Nanobody variants against a ribonuclease P protein

The binder covers a patch of the ribonuclease P protein component from Nitrospirota where a helix lies beside a sheet, exposing hydrophobic side chains among arginines and lysines. All structures here are computed, and every statement about binding rests on calculation rather than experiment.

Target sequence: MVEGLLKTEEPKGESGFRPPKVTLKRLTRPEIRNVFEKGRKVLSSAFVLFFIESRASTPPSYSIQVKKKLGTAAERNRTKRIFREALQRHKLLLKGYQLILIPRSDSKGIGLNDAVDQVMKIFLGMQRKK

Starting nanobody: QVQLQESGGGLVQAGGSLRLSCAVSGSSLLPIYTGWYRQAPGKQREFVASIWANGDTKYRDSVKGRFTISRDNAKNTVYLQMNSLKPEDTAVYYCNALVYDLDTLTLKERYWGQGTQVTVSS

Structure prediction before any mutation:
Amino acid sequence: MVEGLLKTEEPKGESGFRPPKVTLKRLTRPEIRNVFEKGRKVLSSAFVLFFIESRASTPPSYSIQVKKKLGTAAERNRTKRIFREALQRHKLLLKGYQLILIPRSDSKGIGLNDAVDQVMKIFLGMQRKK
Amino acid sequence: QVQLQESGGGLVQAGGSLRLSCAVSGSSLLPIYTGWYRQAPGKQREFVASIWANGDTKYRDSVKGRFTISRDNAKNTVYLQMNSLKPEDTAVYYCNALVYDLDTLTLKERYWGQGTQVTVSS
Repeated sequence: MVEGLLKTEEPKGESGFRPPKVTLKRLTRPEIRNVFEKGRKVLSSAFVLFFIESRASTPPSYSIQVKKKLGTAAERNRTKRIFREALQRHKLLLKGYQLILIPRSDSKGIGLNDAVDQVMKIFLGMQRKK
Repeated sequence: QVQLQESGGGLVQAGGSLRLSCAVSGSSLLPIYTGWYRQAPGKQREFVASIWANGDTKYRDSVKGRFTISRDNAKNTVYLQMNSLKPEDTAVYYCNALVYDLDTLTLKERYWGQGTQVTVSS
């Protein structure tokens, strides 16, 4: 078991100073429509991603949409949690992005490390394409 | 449930044009993907063209340059403009759509229309 994989939030400063927090937020209803209609689409082996880049000061925001055919409710919930955690680990890189992530049905058994890697690969692809 | 309404089929001479429509009913429903497929008698259904809500398109090679798929977001309608029609384009044309429900904030399954007949006479 890898004990070094604990999720770490921003530590509190020893002298009372705190670095600014980046909070990963949920997309609103109008934002979801806008991302689908105006956003770019990129594909990976594990998911389809729609995204739009806004001002860099904007907090990152997301929606994860797990299709019912992916599996049971437990499998869908696990998949959603894994991708949410993968996005959390990249939240500093995702500032200024609004994104919708739709896992492919054959990714229901994906592990967290693979999901984290797939999100990084997509982000690098997002940068290269414009 | 999601209802798709196809229209615009008919009889046309070779070299002619038709415009098919695929409309999704429901003010809360957003078709994020729409595809056109066709099936001629005795043949398997085949992909023709598709469009995503963001405008990305794809075409079967045999229709590139003759067919154009487009969307009108205000009407939740996808169009297939078919120009330079050939007898080989004769088929029942079906649309399907992957739909997002803005009221429940959930992605729905893919839905199929009932089809519209296109007949191209020589």

Numbering runs sequentially along each chain, not by an antibody scheme. At the start, binder Leu30 and Ile32 (CDR1), Ala53 (CDR2) and Tyr100 (CDR3) gather around target Phe36. CDR2 also reaches target Gly39, Lys41 and Phe50, while CDR3 stretches from target Arg29 to Gln65, Lys67 and Ile102. Each variant is built on the template, meaning the best design so far.

1. Variant I32T, Y100M, L107F on the binder; predicted affinity roughly matches the template. Binder Thr32 still rests on target Phe36. Met100 keeps target Phe36 and Gln65 but loses the tyrosine's packing on target Ile32 and its hydrogen bond to Gln65. Phe107 stays against target Lys67 and Ile102. Binder positions 105 and 107 lose their backbone hydrogen bonds to Gln65, while Leu105 picks up target Ile32, perhaps in compensation. The swaps are not kept.

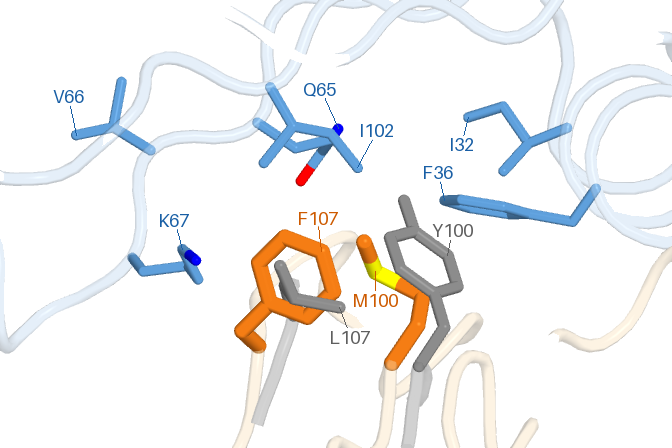
L107F and Y100M beside target Ile32, Phe36, Gln65, Lys67 and Ile102, with old side chains gray, new ones orange and target residues blue. Each close-up shows one of several predicted models, with close polar atoms joined by dashes; a bond that most other predictions lack is treated as absent in the text.

2. The W52E, Y100Q, D103W variant falls far short of the template in predicted binding. No reliable complex emerges. In the template, binder Trp52 lies on target Lys41 and Phe50, Tyr100 covers target Ile32 and Phe36, and Asp103 pairs with target Arg29. Trading aromatic rings for polar groups over hydrophobic surface is a plausible cost, though no single swap can be blamed. The template stays.

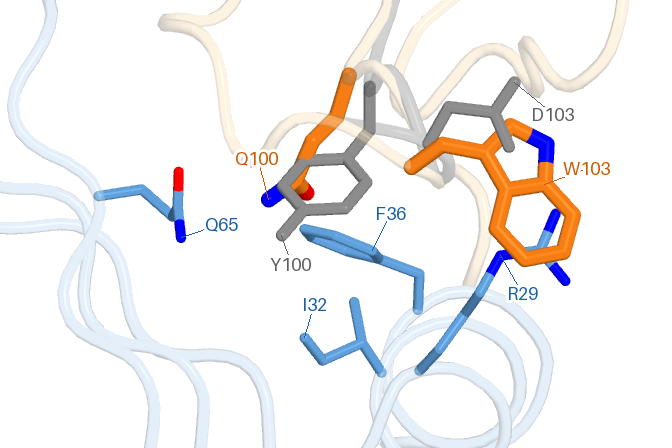
Y100Q and D103W laid onto the template's pose, with target Arg29, Ile32, Phe36 and Gln65.

3. The R110P swap compromises predicted affinity for the target. Binder Arg110, in CDR3, has no lasting target contact, so lost contacts do not explain why the variant's placement becomes uncertain. Proline restricts the backbone and removes an amide hydrogen, which may distort the loop. The swap is dropped.

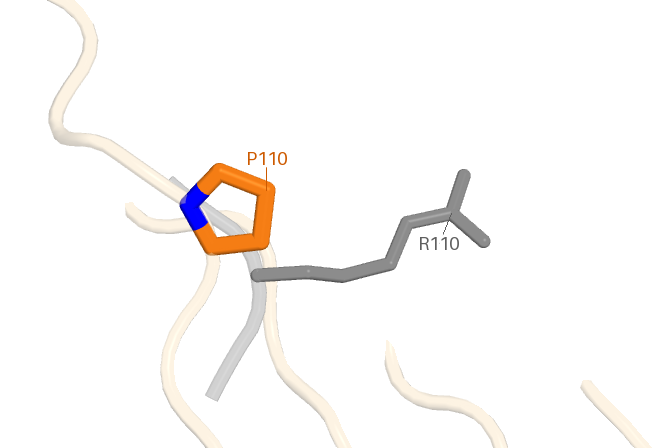
R110P on the binder, with no target residue near enough to draw.

4. I32M seems to diminish modelled affinity sharply. Binder Ile32 sits against target Phe36, and with methionine the nanobody finds no dependable position. Threonine is tolerated here in variant 1, alongside other swaps, so the site may prefer a compact, beta-branched side chain to a long, flexible one. The template keeps isoleucine.

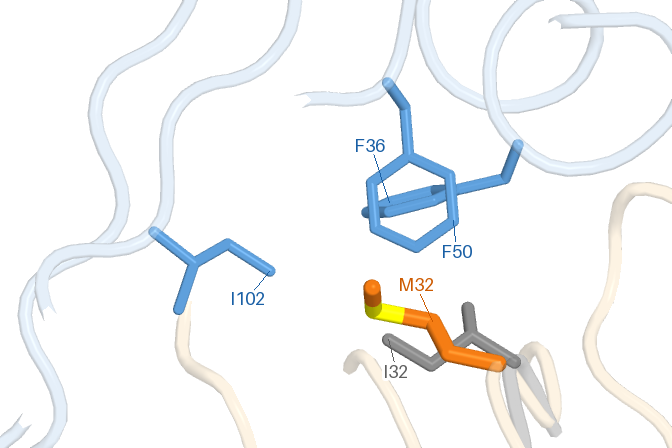
I32M overlaid on the template's pose, near target Phe36, Phe50 and Ile102.

5. Variant L102D on the binder; computed affinity is about level with the template. Binder Leu102 lies along target Arg29 and Arg33, with a backbone hydrogen bond to Arg29. Aspartate retains only the packing on Arg29, and neighboring binder Asp103 loses its salt bridge to that residue. A negative charge near these arginines may offset the losses, although no new salt bridge appears. The template is unchanged.

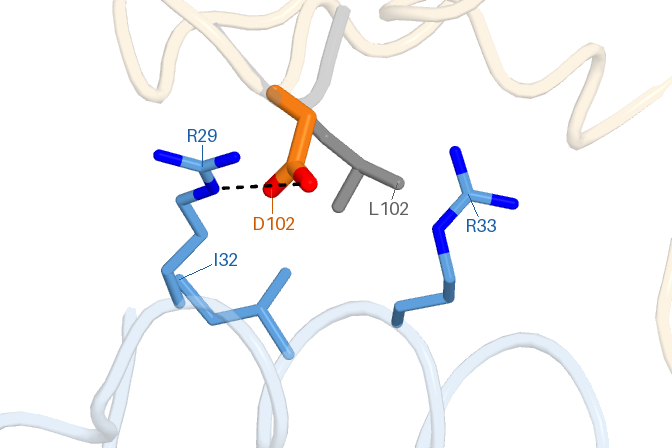
L102D next to target Arg29, Ile32 and Arg33.

6. The I32V, Y100F, L102F variant outperforms the template in predicted binding. Binder Val32 touches target Phe50 as well as Phe36. Phe100 keeps the tyrosine's packing without its hydrogen bond to target Gln65, and Phe102 adds target Ile32 to the leucine's contacts. Binder Asp103 loses its salt bridge to target Arg29, and Leu107 leaves target Lys67. Fuller hydrophobic coverage probably outweighs these losses, but the credit belongs to the set. This variant becomes the template.

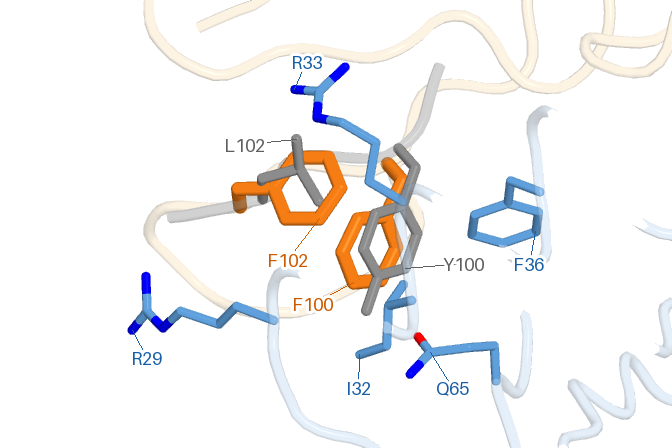
Y100F and L102F with target Arg29, Ile32, Arg33, Phe36 and Gln65.

7. The R110P swap, made on the new template, lowers predicted affinity. Neither arginine nor proline holds a steady contact with the target. The agreement with variant 3 suggests a cost within the binder, perhaps in the shape of CDR3. Arg110 stays.

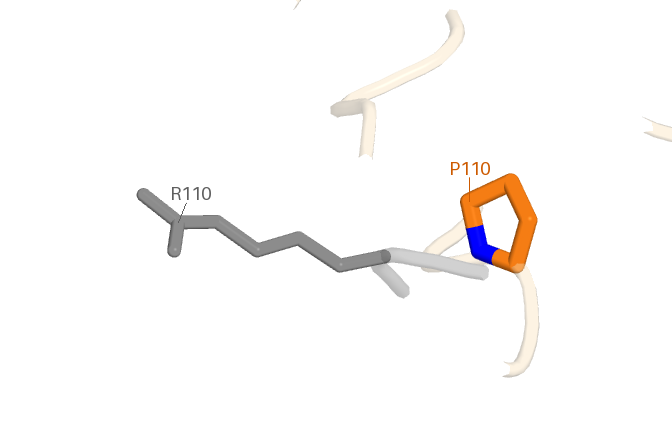
R110P with the old binder laid onto the new pose and no target residue within drawing range.

8. N54G seems to weaken modelled binding greatly. Binder Asn54, in CDR2, makes a backbone-to-backbone hydrogen bond with target Phe36 and also bonds to the backbone of target Gly39. The glycine variant cannot be placed with confidence. Glycine has no side chain to offer a hydrogen bond and may loosen the turn that aligns the backbones. The template retains Asn54.

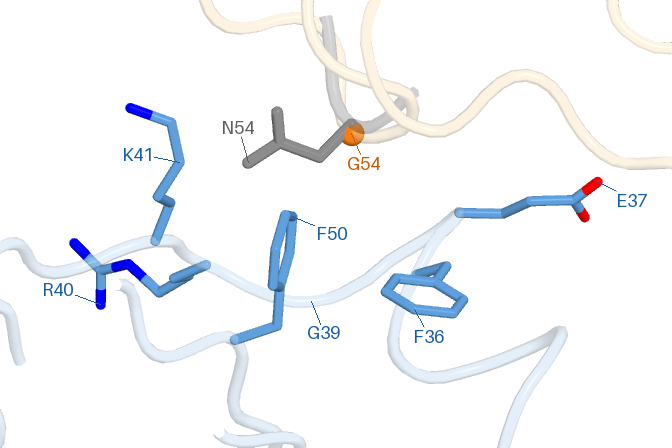
N54G beside target Phe36, Glu37, Gly39, Lys41 and Phe50.

9. Variant L30F, W52D, D56Y on the binder; predicted affinity drops far below the template. The new contacts cannot be read because the complex is uncertain. Beforehand, binder Leu30 touches target Phe36 and Glu37, Trp52 covers target Lys41 and Phe50, and Asp56 forms a salt bridge with Lys41. As in variant 2, an acid replaces Trp52, which hints that the ring matters without isolating it. None of the swaps is kept.

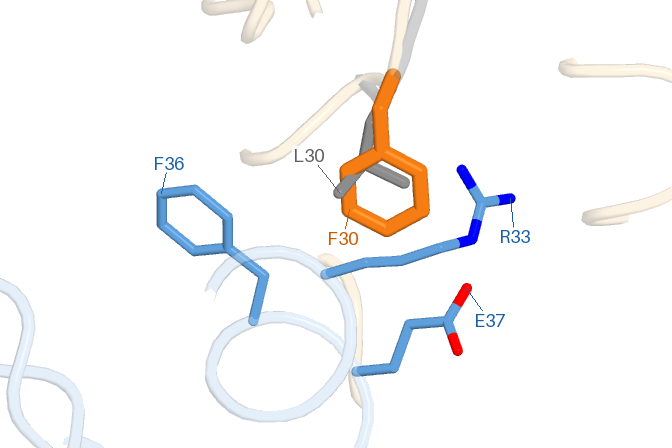
L30F near target Arg33, Phe36 and Glu37.

10. The F102G variant's computed binding underperforms the template by a wide margin. The swap removes the ring lying across target Arg29, Ile32 and Arg33, and no convincing pose remains. Since leucine and aspartate fare alike here in variant 5, a ring is not essential; the likelier trouble is having no side chain at all, or a more flexible CDR3. Phe102 stays.

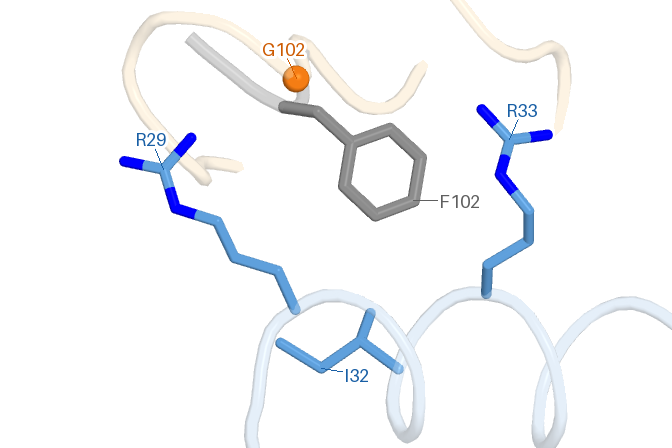
F102G placed on the template's pose, with target Arg29, Ile32 and Arg33.

11. Together, N54P, D56Y and F100Y severely compromise predicted affinity. The model settles on no clear arrangement. Proline could disrupt binder Asn54's hydrogen bonds to target Phe36 and Gly39, and Tyr56 cannot form a salt bridge with target Lys41. Tyrosine at binder position 100 is accommodated in the starting design, so suspicion falls mainly on the CDR2 swaps. The template holds.

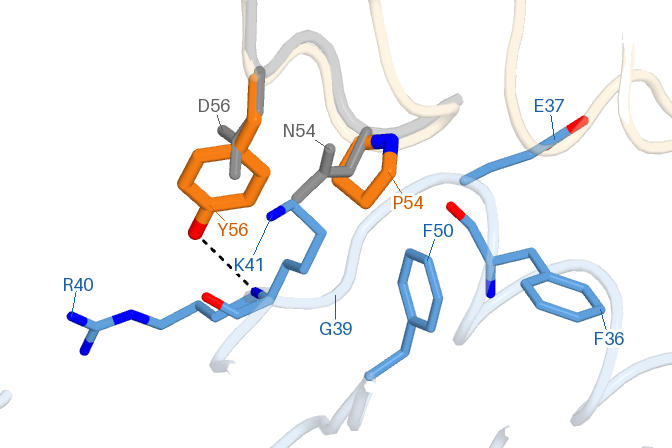
N54P and D56Y alongside target Phe36, Gly39, Arg40, Lys41 and Phe50.

12. L105I seems to leave predicted affinity intact. Both isomers lean on target Arg29 from this CDR3 position, so the contact appears indifferent to where the side chain branches. The template keeps leucine.

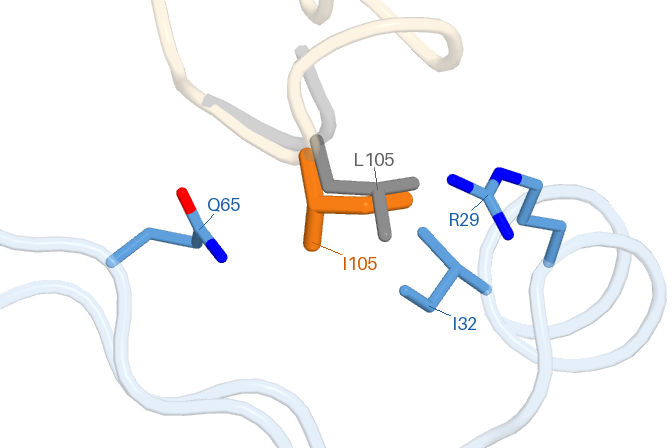
L105I with target Arg29, Ile32 and Gln65.

13. Variant L98E on the binder; predicted affinity increases relative to the template. Binder Leu98, in CDR3, only grazes target Lys67, whereas glutamate forms a salt bridge with it. Binder Leu107 also regains its packing on Lys67, and Ala53 settles against target Phe36. Giving the lysine a charged partner, at little cost in packing, is the likely benefit. Glu98 is carried forward.

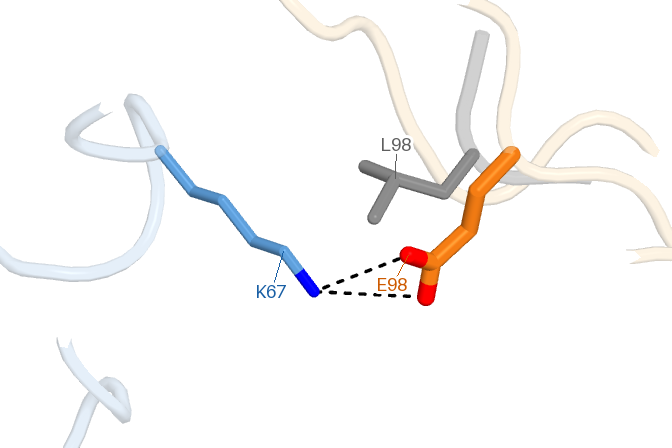
L98E and target Lys67.

14. The L105Y variant trails the template in modelled binding. In this template, binder Leu105 contacts target Arg29 and makes a backbone hydrogen bond to target Gln65. Tyrosine preserves both and adds target Ile32, so the contacts do not explain the decline. With isoleucine tolerated, the larger, more polar side chain may simply fit less comfortably. Leu105 stays.

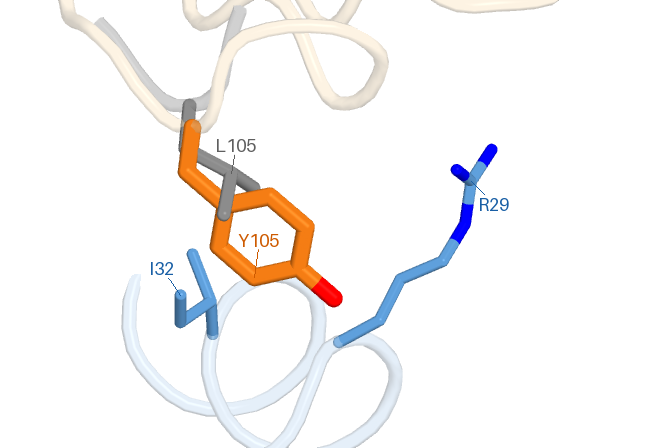
L105Y beside target Arg29 and Ile32.

15. The F100L, L107N and E109Q swaps cut predicted affinity steeply. The variant has no well-defined position on the target. In the template, binder Phe100 covers target Ile32, Phe36 and Gln65, Leu107 meets target Lys67 and Ile102, and Glu109 lies against target Lys67 and Lys69. The swaps shrink one hydrophobic side chain, make another polar and remove a charge beside lysines; any of these could contribute. All are discarded.

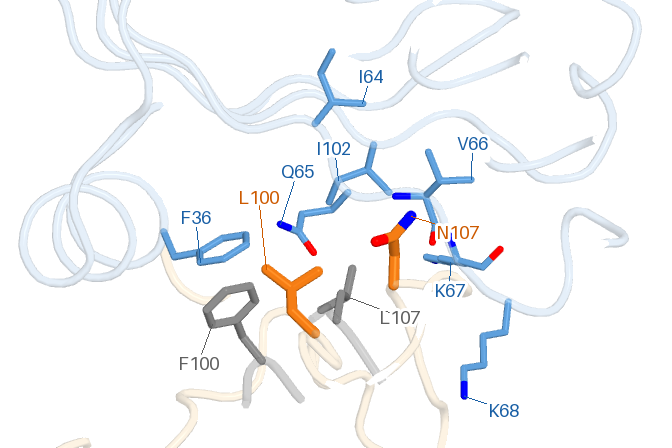
F100L and L107N superimposed on the template's pose, among target Phe36, Gln65, Lys67 and Ile102.

16. The combination D56Q, F100I, T106S seems to diminish computed affinity greatly. No trustworthy complex results. In this template, binder Asp56 only brushes target Lys41, and Thr106 hardly reaches target Gln65. That makes the loss of the Phe100 ring from target Ile32 and Phe36 the leading suspect, though it is not tested alone. Methionine is tolerated there in variant 1, so reach and shape may matter more than aromaticity. The template stands.

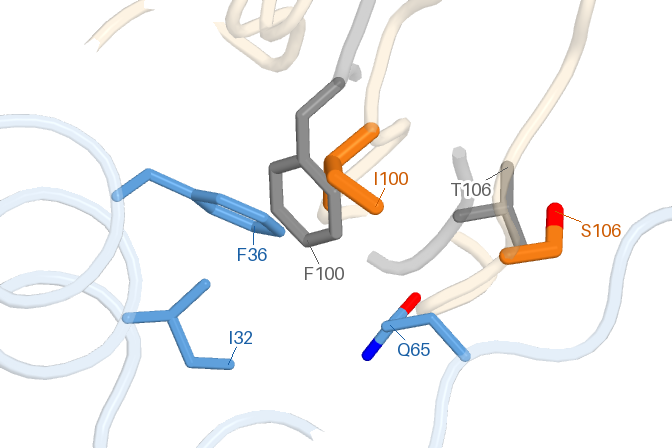
F100I and T106S near target Ile32, Phe36 and Gln65.

17. Variant S27T, L30F, R110G on the binder; expected affinity stays close to the template. Binder position 27 has no stable target contact either way. Phe30 adds target Arg33 to the packing on Phe36 and Glu37, and Gly110 removes a positive charge near target Lys69. These changes look helpful but bring no clear net gain, and they are not kept. Tolerance of glycine suggests that variants 3 and 7 suffer from proline itself rather than from losing arginine.

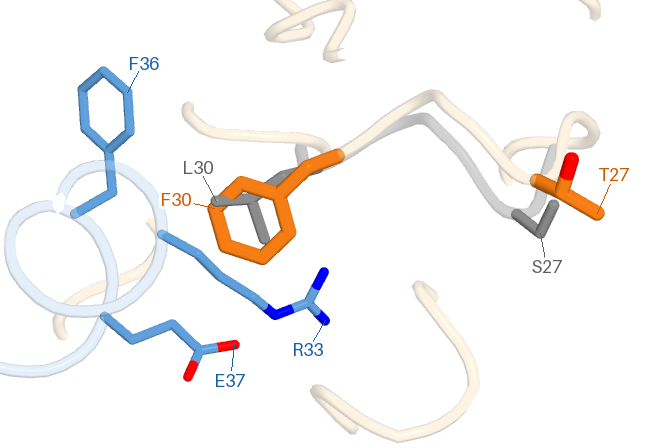
L30F and S27T with target Arg33, Phe36 and Glu37.

18. The E109D variant's predicted binding outperforms the template. Binder Glu109 rests against target Lys67 and Lys69. Aspartate, shorter by a methylene, packs against target Lys68 and Lys69 and hydrogen bonds to their backbone. Elsewhere, binder Val32 regains target Phe50, and Asp56 recovers its salt bridge to target Lys41. Since the charge is unchanged, better placement of the carboxylate is the probable reason. The swap is kept.

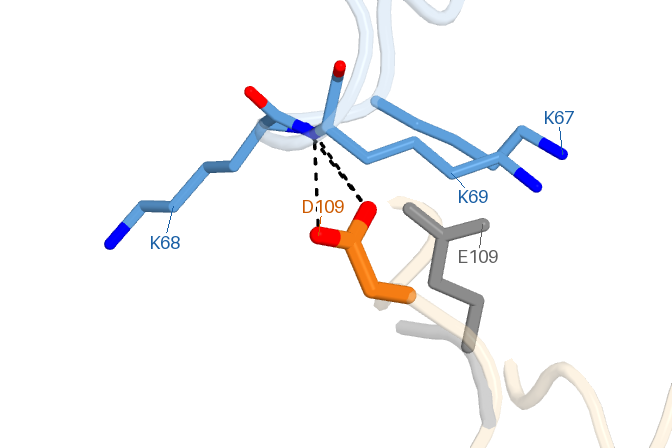
E109D beside target Lys67, Lys68 and Lys69.

The best design overall carries I32V, L98E, Y100F, L102F and E109D. It is predicted to bind far better than the start, with a confidently modelled interface.

Final sequence: QVQLQESGGGLVQAGGSLRLSCAVSGSSLLPVYTGWYRQAPGKQREFVASIWANGDTKYRDSVKGRFTISRDNAKNTVYLQMNSLKPEDTAVYYCNAEVFDFDTLTLKDRYWGQGTQVTVSS

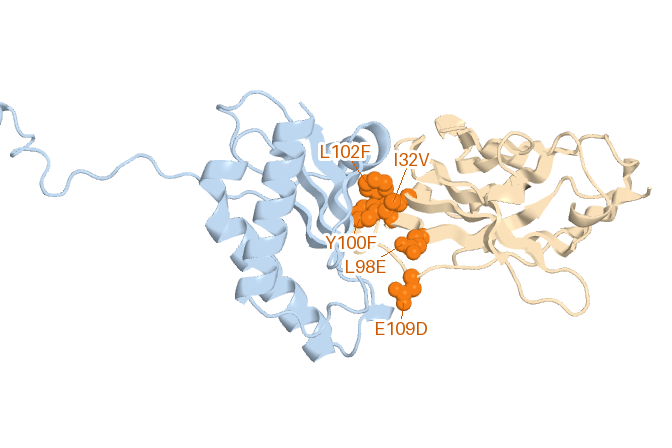
The whole final complex, with the target pale blue, the binder pale orange and side chains that differ from the start as orange spheres.

The predictions favor a binder that covers target Ile32, Phe36 and Phe50 with well-fitted hydrophobic groups: a compact valine at binder position 32 and phenylalanines at 100 and 102, supported by Leu30, Trp52 and Ala53. In CDR2, they favor Asn54 for hydrogen bonding to the target backbone, with Asp56 facing target Lys41. In CDR3, medium aliphatic side chains suit positions 105 and 107, whose backbones bond to target Gln65. The target's run of lysines calls for well-placed acids, with binder Glu98 reaching Lys67 and the shorter Asp109 meeting the backbone of Lys68 and Lys69.

On the binder, the predictions disfavor glycine at 54 or 102, methionine at 32, tyrosine at 105 and proline at 110. Acids at 52, proline at 54, tyrosine at 56, leucine or isoleucine at 100 and asparagine at 107 also look risky, though they appear only alongside other swaps.